# A Minibinder on an Arginine-Rich Helical Surface of a Sigma Factor

The target is a sigma factor from Streptomyces, and the sequence used here may be only one domain of it. Sigma factors guide bacterial RNA polymerase to promoters. The binder is a minibinder of 81 residues. All structures are modelled, and each reported effect on binding is a computed estimate, not an experimental result.

Target sequence: MSAQSEDFDAFYTATHKRMVATVYAMTGDLVEAEDAVQEAYVRAWQRWDRLTRDDGDPLPWVRTVAMRLAISTWRRTRGRLLAHFRHGPARTCPNCPPTAWRC

Starting design: SVIDEVKEIIKTEPNTDKAINRIGEILDANVSEEVLEELGPLIDEQLDLVGDEDQAGSPEDKISIALFEFYQKMKRKLAAQ

In silico complex, binder last:
């Protein structure tokens, strides 16, 4: 219950609804927009100190990350070869144990 | 080709906002399924150029997002025909 946690909660409350609306306008899919926005705020929390250092404004960062996530979802769900064939580089499971060949 | 013109603007126009405006004008004037089909791979290429999230907000991000918005707009226009 730090001052940072209260600052983040206030930022989320002030910006979340418009953020969803903005991403939704781009994707046309509310569930995808909400999922992308939610993940963007999770990642913003993990970086909160850096994003707010020197009176920095986290809003442009959150917007860009939410947009990236939405476009990445579009890339995966195009029914496209990219999501299916791109497994070829194995994507390596960098945190998988050596016996994670089924990872 | 239309996509070749778009790629040339991305490569040569140093002002990102101006590049996006020029691309939008070209794509608005060239609505077709062929152009739409070529935009998908271009968006994929631009997404591969964006950096880590620490670098979010770069020109590459702005171009990728703009291309996706133009793609969606063209898709809707074609669906309305």
């Amino acid at each position: 219950m730090s001052a940072q946690s209260e600052d983040f909660d206030a930022f989320y409350t002030a910006t979340h609804k418009r953020m969803v609306a903005t991403v939704y306008a781009m994707t046309g899919d509310l569930v995808e927009a909400e999922d992308a926005v939610q993940e963007a705020y999770v990642r913003a929390w993990q970086r909160w100190d850096r994003l707010t250092r020197d009176d920095g404004d986290p809003l442009p960062w959150v917007r860009t990350v939410a947009m990236r996530l939405a476009i990445s979802t579009w890339r995966r769900t195009r029914g496209r070869l990219l999501a299916h064939f791109r497994h070829g580089p194995a994507r390596t499971c960098p945190n998988c144990p050596p016996t994670a060949w089924r990872c | 080709s239309v996509i070749d013109e778009v790629k040339e603007i991305i490569k040569t126009e140093p002002n990102t906002d101006k590049a996006i405006n020029r691309i939008g004008e070209i794509l608005d004037a060239n609505v077709s399924e062929e152009v739409l089909e070529e935009l998908g791979p271009l968006i994929d290429e631009q997404l591969d150029l964006v950096g880590d999230e620490d670098q979010a907000g770069s020109p590459e991000d702005k171009i990728s997002i703009a291309l996706f918005e133009f793609y969606q707009k063209m898709k809707r226009k074609l669906a309305a025909q």

The starting design sat across target helices that present many arginines beside a few greasy side chains. Two binder helices, the third and fourth, and the loop between them made the modelled contacts.

On helix 3, I43 lay against the target's W74, and L47 against its I71 and R75. D44 formed salt bridges with the target's R75 and R78, and D48 with R75. In the loop, V50 rested on the target's R68, and the backbone of G51 hydrogen-bonded to that same residue. E53 paired with the target's R43 and R47, D54 with its R47 and R50, and A56 touched its W61 and T64. On helix 4, D61 formed a salt bridge with the target's R68, I65 met M67, F68 sat among M26, I71 and W74, E69 touched M26, and Y71 lay against W74.

Each round below applied edits to the running best, which at first was this starting design.

## Round 1: G51→Y and F68→A

The first edit fell in the binder's loop, where G51 made a backbone hydrogen bond to the target's R68. The second was on helix 4, where F68 packed against the target's M26, I71 and W74.

The double variant was a much poorer predicted binder than the running best, which stayed unchanged. The model did not place either new side chain with confidence, so its contacts cannot be read. A likely factor is that alanine is too small to cover the greasy surface that phenylalanine had filled, though the pair was not separated.

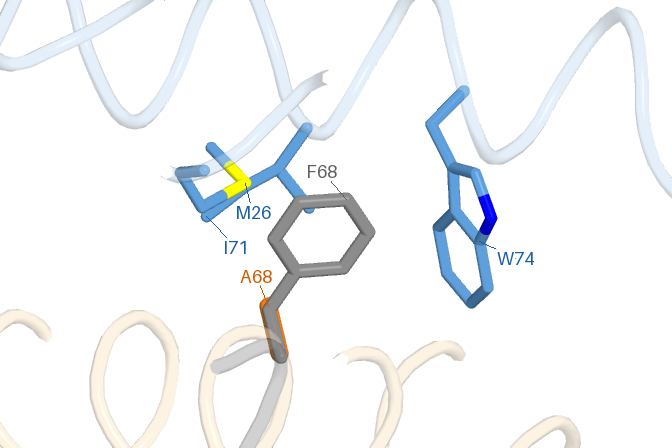
F68→A in close-up, with the old side chain in gray, the new one in orange and the target's M26, I71 and W74 in blue. The close-ups each come from a single predicted structure, whose polar contacts are dashed; the description keeps to bonds found in a majority of the models.

## Round 2: E53→Q and Y71→F

In the loop, E53 formed salt bridges with the target's R43 and R47, packed on R43, W61 and V65, and made a backbone hydrogen bond to W61. On helix 4, Y71 packed on the target's W74.

Compared with the running best, this was a much poorer predicted binder, and neither edit was kept. Q53 held a hydrogen bond to the target's R43 and the backbone bond to W61, but both salt bridges were gone. F71 still lay on W74. The lost negative charge beside two arginines is the likelier cause, although the edits came together.

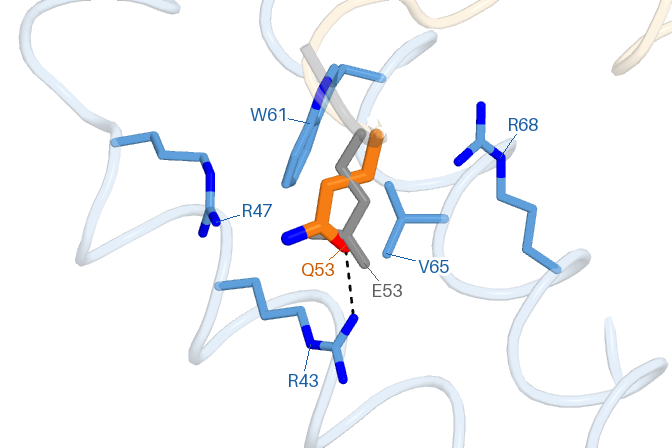
E53→Q in close-up, near the target's R43, R47, W61, V65 and R68.

## Round 3: G51→E and F68→E

Both positions from the first round returned, this time with glutamate at each. G51 still offered its backbone hydrogen bond to the target's R68, and F68 still packed on M26, I71 and W74.

The running best held, because the variant was a much poorer predicted binder. Neither glutamate had a reliable modelled position. Glutamate at 68 would put a charge where the target offers mainly nonpolar surface, which probably hurt, but the share owed to G51→E is unknown.

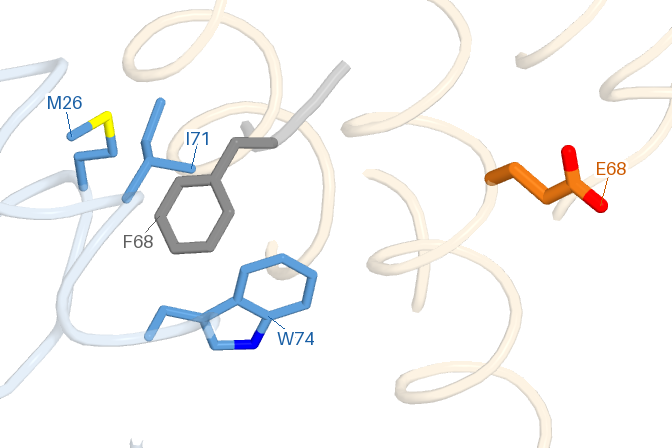
F68→E, with the variant laid onto the earlier design's pose, beside the target's M26, I71 and W74.

## Round 4: I43→M and G57→H

On helix 3, I43 packed on the target's W74. In the loop, G57 made only slight contact with the target's T64.

This pair was a poorer predicted binder, and the running best carried on as before. M43 kept the contact with W74. H57 actually gained interactions: a side-chain hydrogen bond to the backbone of the target's P60, packing on P60, and a hydrogen bond to T64. The contacts therefore do not explain the decline; more of them did not mean better predicted binding.

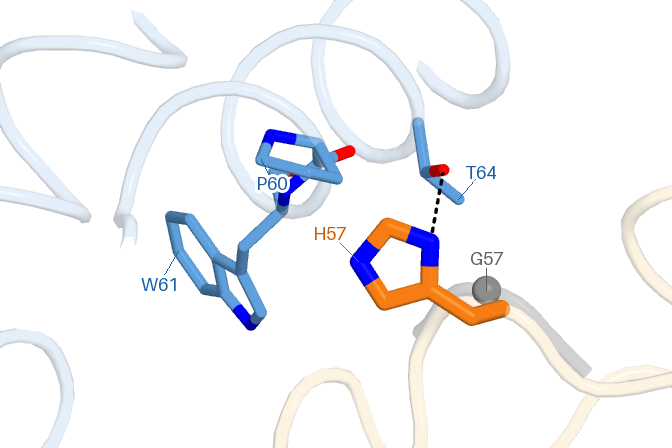
G57→H in close-up, near the target's P60, W61 and T64.

## Round 5: A56→L and F68→Y

A56, in the loop, packed on the target's W61 and T64. On helix 4, F68 packed on M26, I71 and W74, and the edit to tyrosine added a hydroxyl group while keeping the aromatic ring.

Again the result was a much poorer predicted binder, and the running best did not change. L56 shifted to the target's T64, V65 and R68, giving up W61. Y68 kept all three of its partners. Elsewhere, D44 came to pack on the target's R75, while D61 lost its packing on T64. The added polar group at 68 may have suited its greasy surroundings badly, but the larger side chain at 56 could equally be to blame.

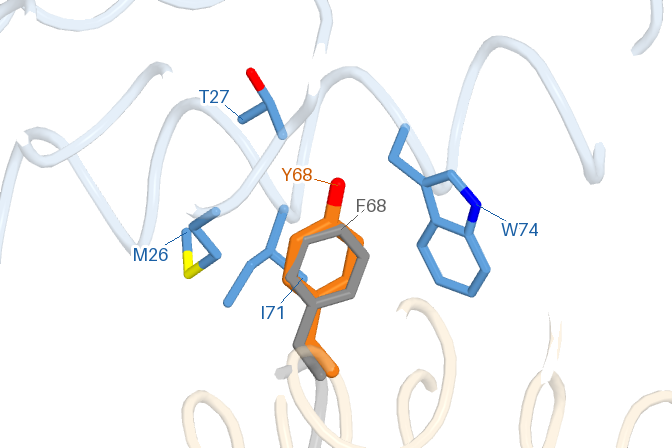
F68→Y in close-up, among the target's M26, T27, I71 and W74.

## Round 6: I43→T and D44→A

These neighbors sit on helix 3. I43 packed on the target's W74; D44 made salt bridges with the target's R75 and R78, plus a backbone hydrogen bond to R75.

Neither edit was carried forward: together they made a much poorer predicted binder than the running best. The model gave no dependable placement for T43 or A44. Alanine cannot form a salt bridge, so the loss of charge facing two arginines is a plausible reason, with the smaller, more polar threonine perhaps adding to it.

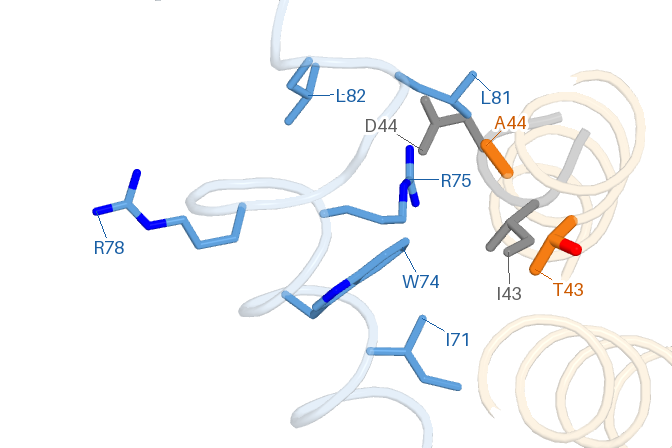
D44→A and I43→T in close-up, near target residues including W74, R75 and R78.

## Round 7: D54→S and D61→Y

Two more acidic positions were edited. D54, in the loop, bridged to the target's R47 and R50. D61, on helix 4, bridged to the target's R68 and packed on T64.

With both acids replaced, the design was a much poorer predicted binder, and the running best was retained. The new side chains could not be positioned confidently. Serine and tyrosine are both neutral, so the variant probably suffered from losing two negative charges opposite arginines.

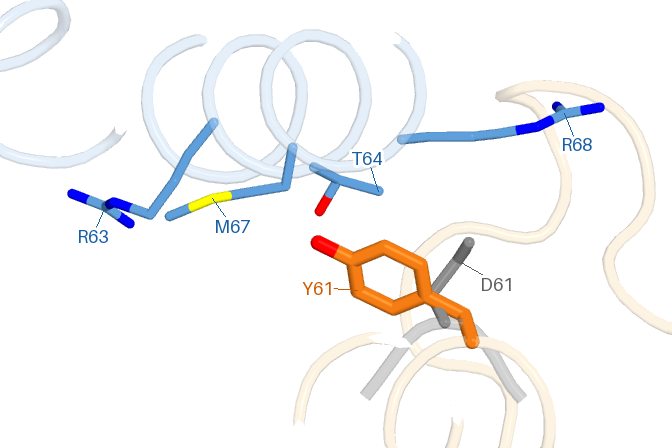
D61→Y in close-up, near the target's R63, T64, M67 and R68.

## Round 8: E34→D and L47→Y

E34, on helix 3, had no steady contact with the target. Farther along that helix, L47 packed on the target's I71 and R75.

Here the variant was a better predicted binder, so both edits entered the running best. D34 still had no steady target contact. Y47 spread over the target's R68, I71, S72 and R75, and its side chain hydrogen-bonded to the backbone of R68; D44 lost its backbone hydrogen bond to R75 but kept its salt bridges. Tyrosine's pairing of an aromatic ring with a polar group likely suited this mixed surface, although E34→D was not tested apart from it.

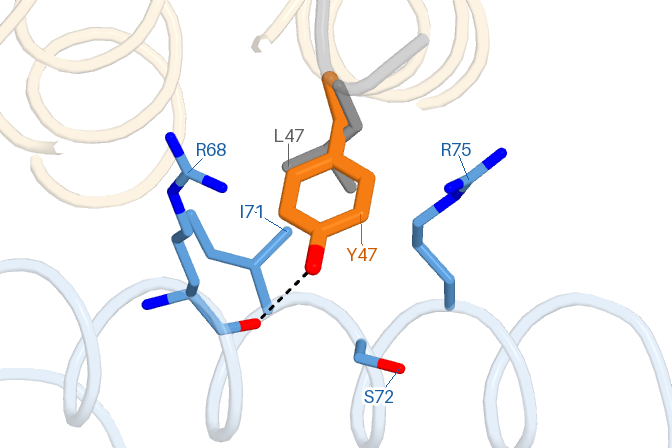
L47→Y in close-up, beside the target's R68, I71, S72 and R75.

## Round 9: G51→I and E53→G

Both edits lay in the loop. G51 made a backbone hydrogen bond to the target's R68. E53 held its salt bridges to R43 and R47, packed on R43 and V65, and made its backbone hydrogen bond to W61.

The outcome was a poorer predicted binder, leaving the running best in place. I51 made little contact with the target's R68, while the backbone of G53 now hydrogen-bonded to it. Nearby, D52 gained a salt bridge with R68, and D54 gained packing on R47 and a backbone hydrogen bond to W61. These gains apparently did not make up for the missing acidic side chain at 53.

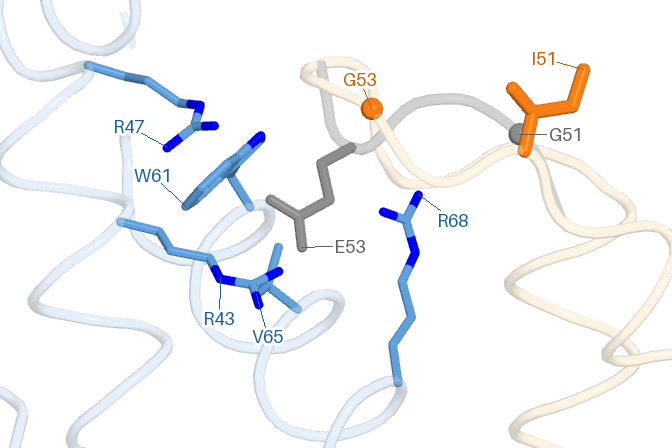
E53→G and G51→I in close-up, near the target's R43, R47, W61, V65 and R68.

## Round 10: E53→Q and I65→M

E53→Q returned, now on the improved design and with a different partner. E53 had the same contacts as in the previous round. I65, on helix 4, packed on the target's T64 and M67.

This was a much poorer predicted binder than the running best, which was kept. Q53 retained only a backbone hydrogen bond, now to the target's R68. M65 held both of I65's contacts, and the side chain of Q72 gained a hydrogen bond to the backbone of M26. As in round 2, losing the charge at 53 is the likely problem, though a partner edit was present both times.

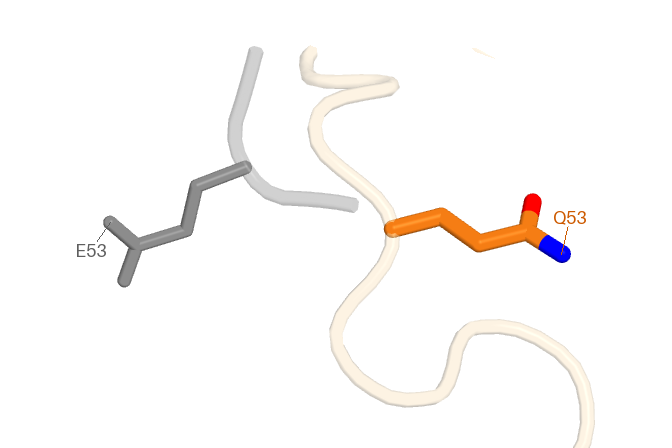
E53→Q, with the old binder laid onto the new pose and no target residue close enough to be drawn.

## Round 11: D44→P and I65→T

D44 formed salt bridges with the target's R75 and R78 from helix 3. I65 packed on the target's T64 and M67 from helix 4.

The pair was rejected as a much poorer predicted binder, so the running best stood. No trustworthy placement emerged for either new residue. Proline carries no charge and tends to disrupt helices, which makes it a doubtful fit at 44; threonine's smaller nonpolar surface may also have counted against it at 65.

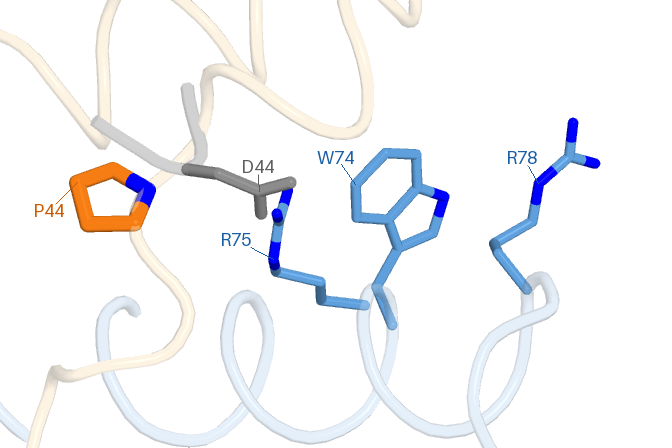
D44→P in close-up, near the target's W74, R75 and R78.

## Round 12: I43→F and D54→E

I43 packed on the target's W74. D54 formed salt bridges with the target's R47 and R50 and also packed on R50. The edit at 54 kept the negative charge but lengthened the side chain.

Measured against the running best, this was a poorer predicted binder, and neither edit was adopted. F43 moved off W74 and onto the target's I71 and R75. E54 kept both salt bridges but packed on R47 instead of R50. Y47 gained a hydrogen bond to S72 and lost its packing on R68, while E53 gained packing on W61. The lost contact with W74 may have mattered, since the charge pairing at 54 survived.

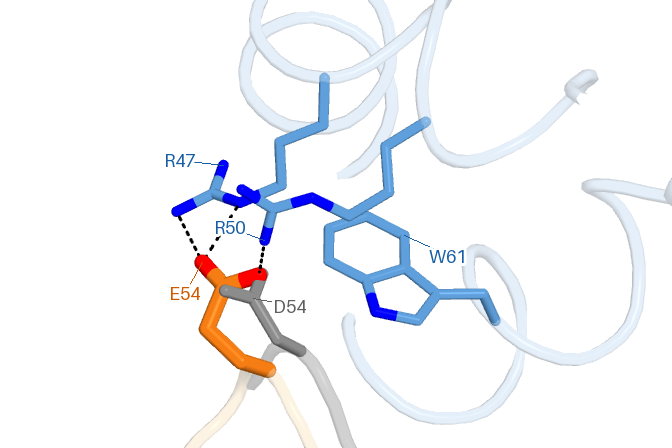
D54→E in close-up, near the target's R47, R50 and W61.

## Round 13: I43→F and F68→R

I43→F came back with a new partner. I43 packed on the target's W74, and F68, in the current design, packed on T27, I71 and W74.

The result was a much poorer predicted binder, and the running best was untouched. Neither new side chain had a settled modelled position. Arginine at 68 would bring positive charge to a nonpolar patch on an already arginine-rich target, a probable reason for the drop.

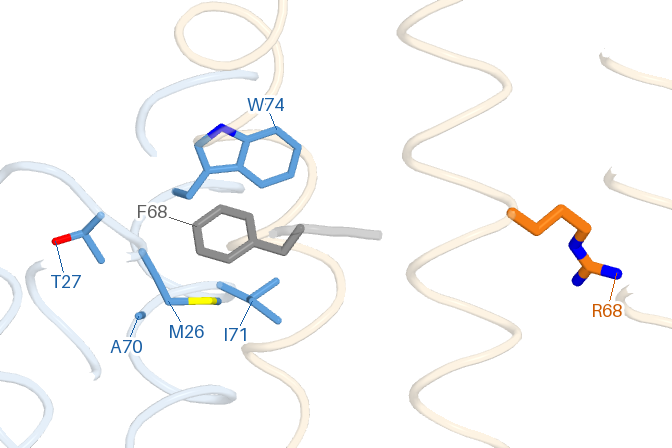
F68→R, with the variant laid onto the earlier design's pose, near the target's M26, T27, A70, I71 and W74.

## Round 14: I43→H and D54→L

I43 again started from its packing on the target's W74, and D54 from its salt bridges with R47 and R50 and its packing on R50.

Once more the variant was a much poorer predicted binder, and the running best remained. H43 packed on the target's R75 instead of W74. L54 touched R47 and R50 but could not pair with their charges. D44 gained packing on R75, and E53 on W61. The missing charge at 54 is a reasonable suspect, alongside the lost W74 contact at 43.

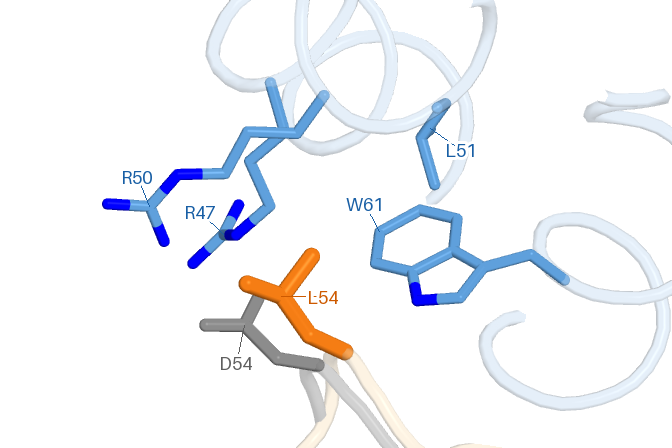
D54→L in close-up, near the target's R47, R50, L51 and W61.

## Round 15: V50→L and E69→D

V50, in the loop, packed on the target's R68. E69, on helix 4, packed on the target's M26. Both edits were conservative: one nonpolar side chain for another, and one acid for another.

Together they gave a better predicted binder, and both joined the running best. L50 still packed on R68, and D69 still packed on M26. With the same partners before and after, the contacts do not show where the gain came from, or which edit supplied it.

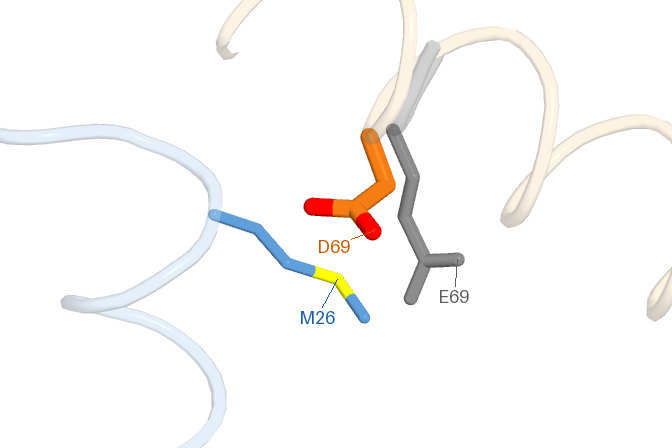
E69→D in close-up, beside the target's M26.

## Round 16: E53→D and Q72→M

E53 now formed salt bridges with the target's R43 and R47, packed on W61 and V65, and made its backbone hydrogen bond to W61. Q72, on helix 4, packed on the target's M26.

The variant was an equally good predicted binder, near enough, and the running best was left as it was. D53 kept both salt bridges and the backbone bond, added a salt bridge with R68, and lost the packing on V65. M72 touched T27 rather than M26. Keeping an acid at 53 probably helped preserve the predicted binding.

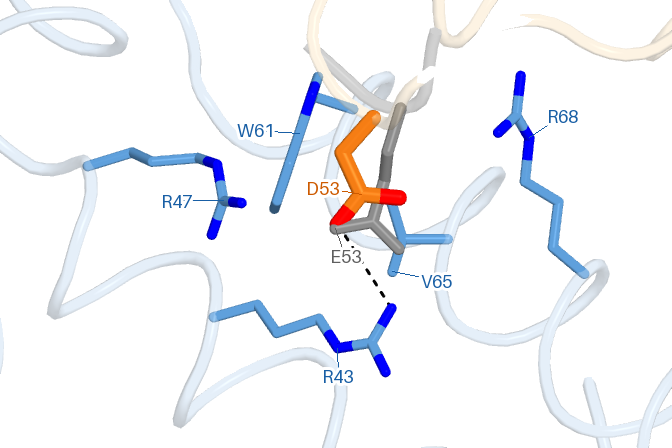
E53→D in close-up, near the target's R43, R47, W61, V65 and R68.

## Round 17: G40→M and I65→R

G40, on helix 3, only grazed the target's W74 and R78. I65 packed on the target's T64 and M67.

This design was a much poorer predicted binder, and the running best went forward without it. M40 packed on the target's W74 and L82, and Q72's side chain gained a hydrogen bond to the backbone of M26. R65 still packed on M67 but lay close to the target's R63. Repulsion between those like charges is a likely cause, despite the added contacts elsewhere.

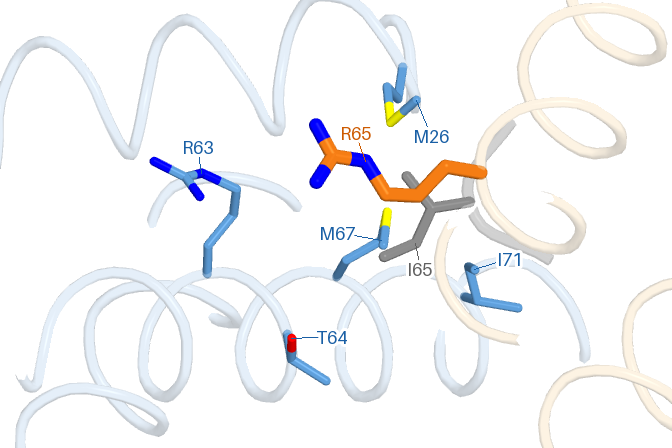
I65→R in close-up, near the target's M26, R63, T64, M67 and I71.

## Round 18: G57→F and Q72→K

G57 had slight contact with the target's T64, and Q72 packed on its M26.

The change made a poorer predicted binder, so the running best was kept. F57 packed on the target's P60, and E53 gained packing on R43. K72 made only loose contact with M26, T27 and W74. Adding positive charge to the binder may have been unhelpful against so basic a target, but the role of F57 remains open.

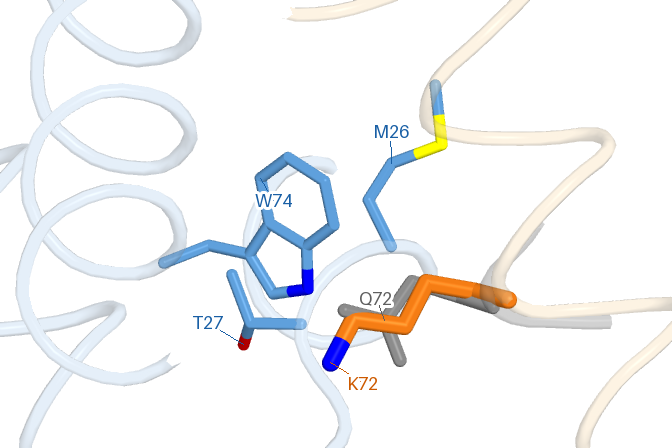
Q72→K in close-up, near the target's M26, T27 and W74.

## The final design

The overall best was the design reached in round 15. It carried E34→D, L47→Y, V50→L and E69→D, and was a far better predicted binder than the starting design.

Final design: SVIDEVKEIIKTEPNTDKAINRIGEILDANVSEDVLEELGPLIDEQYDLLGDEDQAGSPEDKISIALFDFYQKMKRKLAAQ

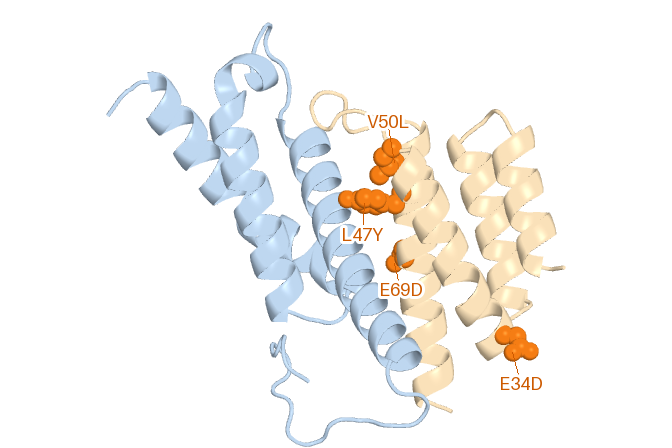
The whole final complex, with the target in pale blue, the binder in pale orange and the side chains that differ from the start shown as orange spheres.

## What this target wants from a binder

The predictions favor acids facing the target's arginines. At binder position 53, glutamate or aspartate served about equally well, while glutamine and glycine appeared only in poorer designs. D44 and D54 also pair with arginines, as do D48, which was never edited, and D61. Neutral replacements at 44, 54 and 61 all fell in much poorer designs. At 54, even the longer acid glutamate came with a decline, so aspartate is the safer choice there, though its partner edit clouds the lesson.

Between the charges, the predictions favor nonpolar side chains. Phenylalanine is the best-supported choice at 68: alanine, glutamate, tyrosine and arginine all accompanied large losses. Isoleucine is favored at 43 and 65, and polar or charged substitutes there look risky. Even nonpolar replacements at these two positions came with losses, but every one was tested with a partner.

Position 47 favors tyrosine, which can both pack and hydrogen-bond, and leucine at 50 and aspartate at 69 are worth keeping as a pair. Glycine is the cautious choice at 51 and 57, where no larger side chain appeared in a better design. Above all, avoid giving up acids that face arginines, avoid placing positive charge near them, and do not assume that extra contacts mean stronger predicted binding.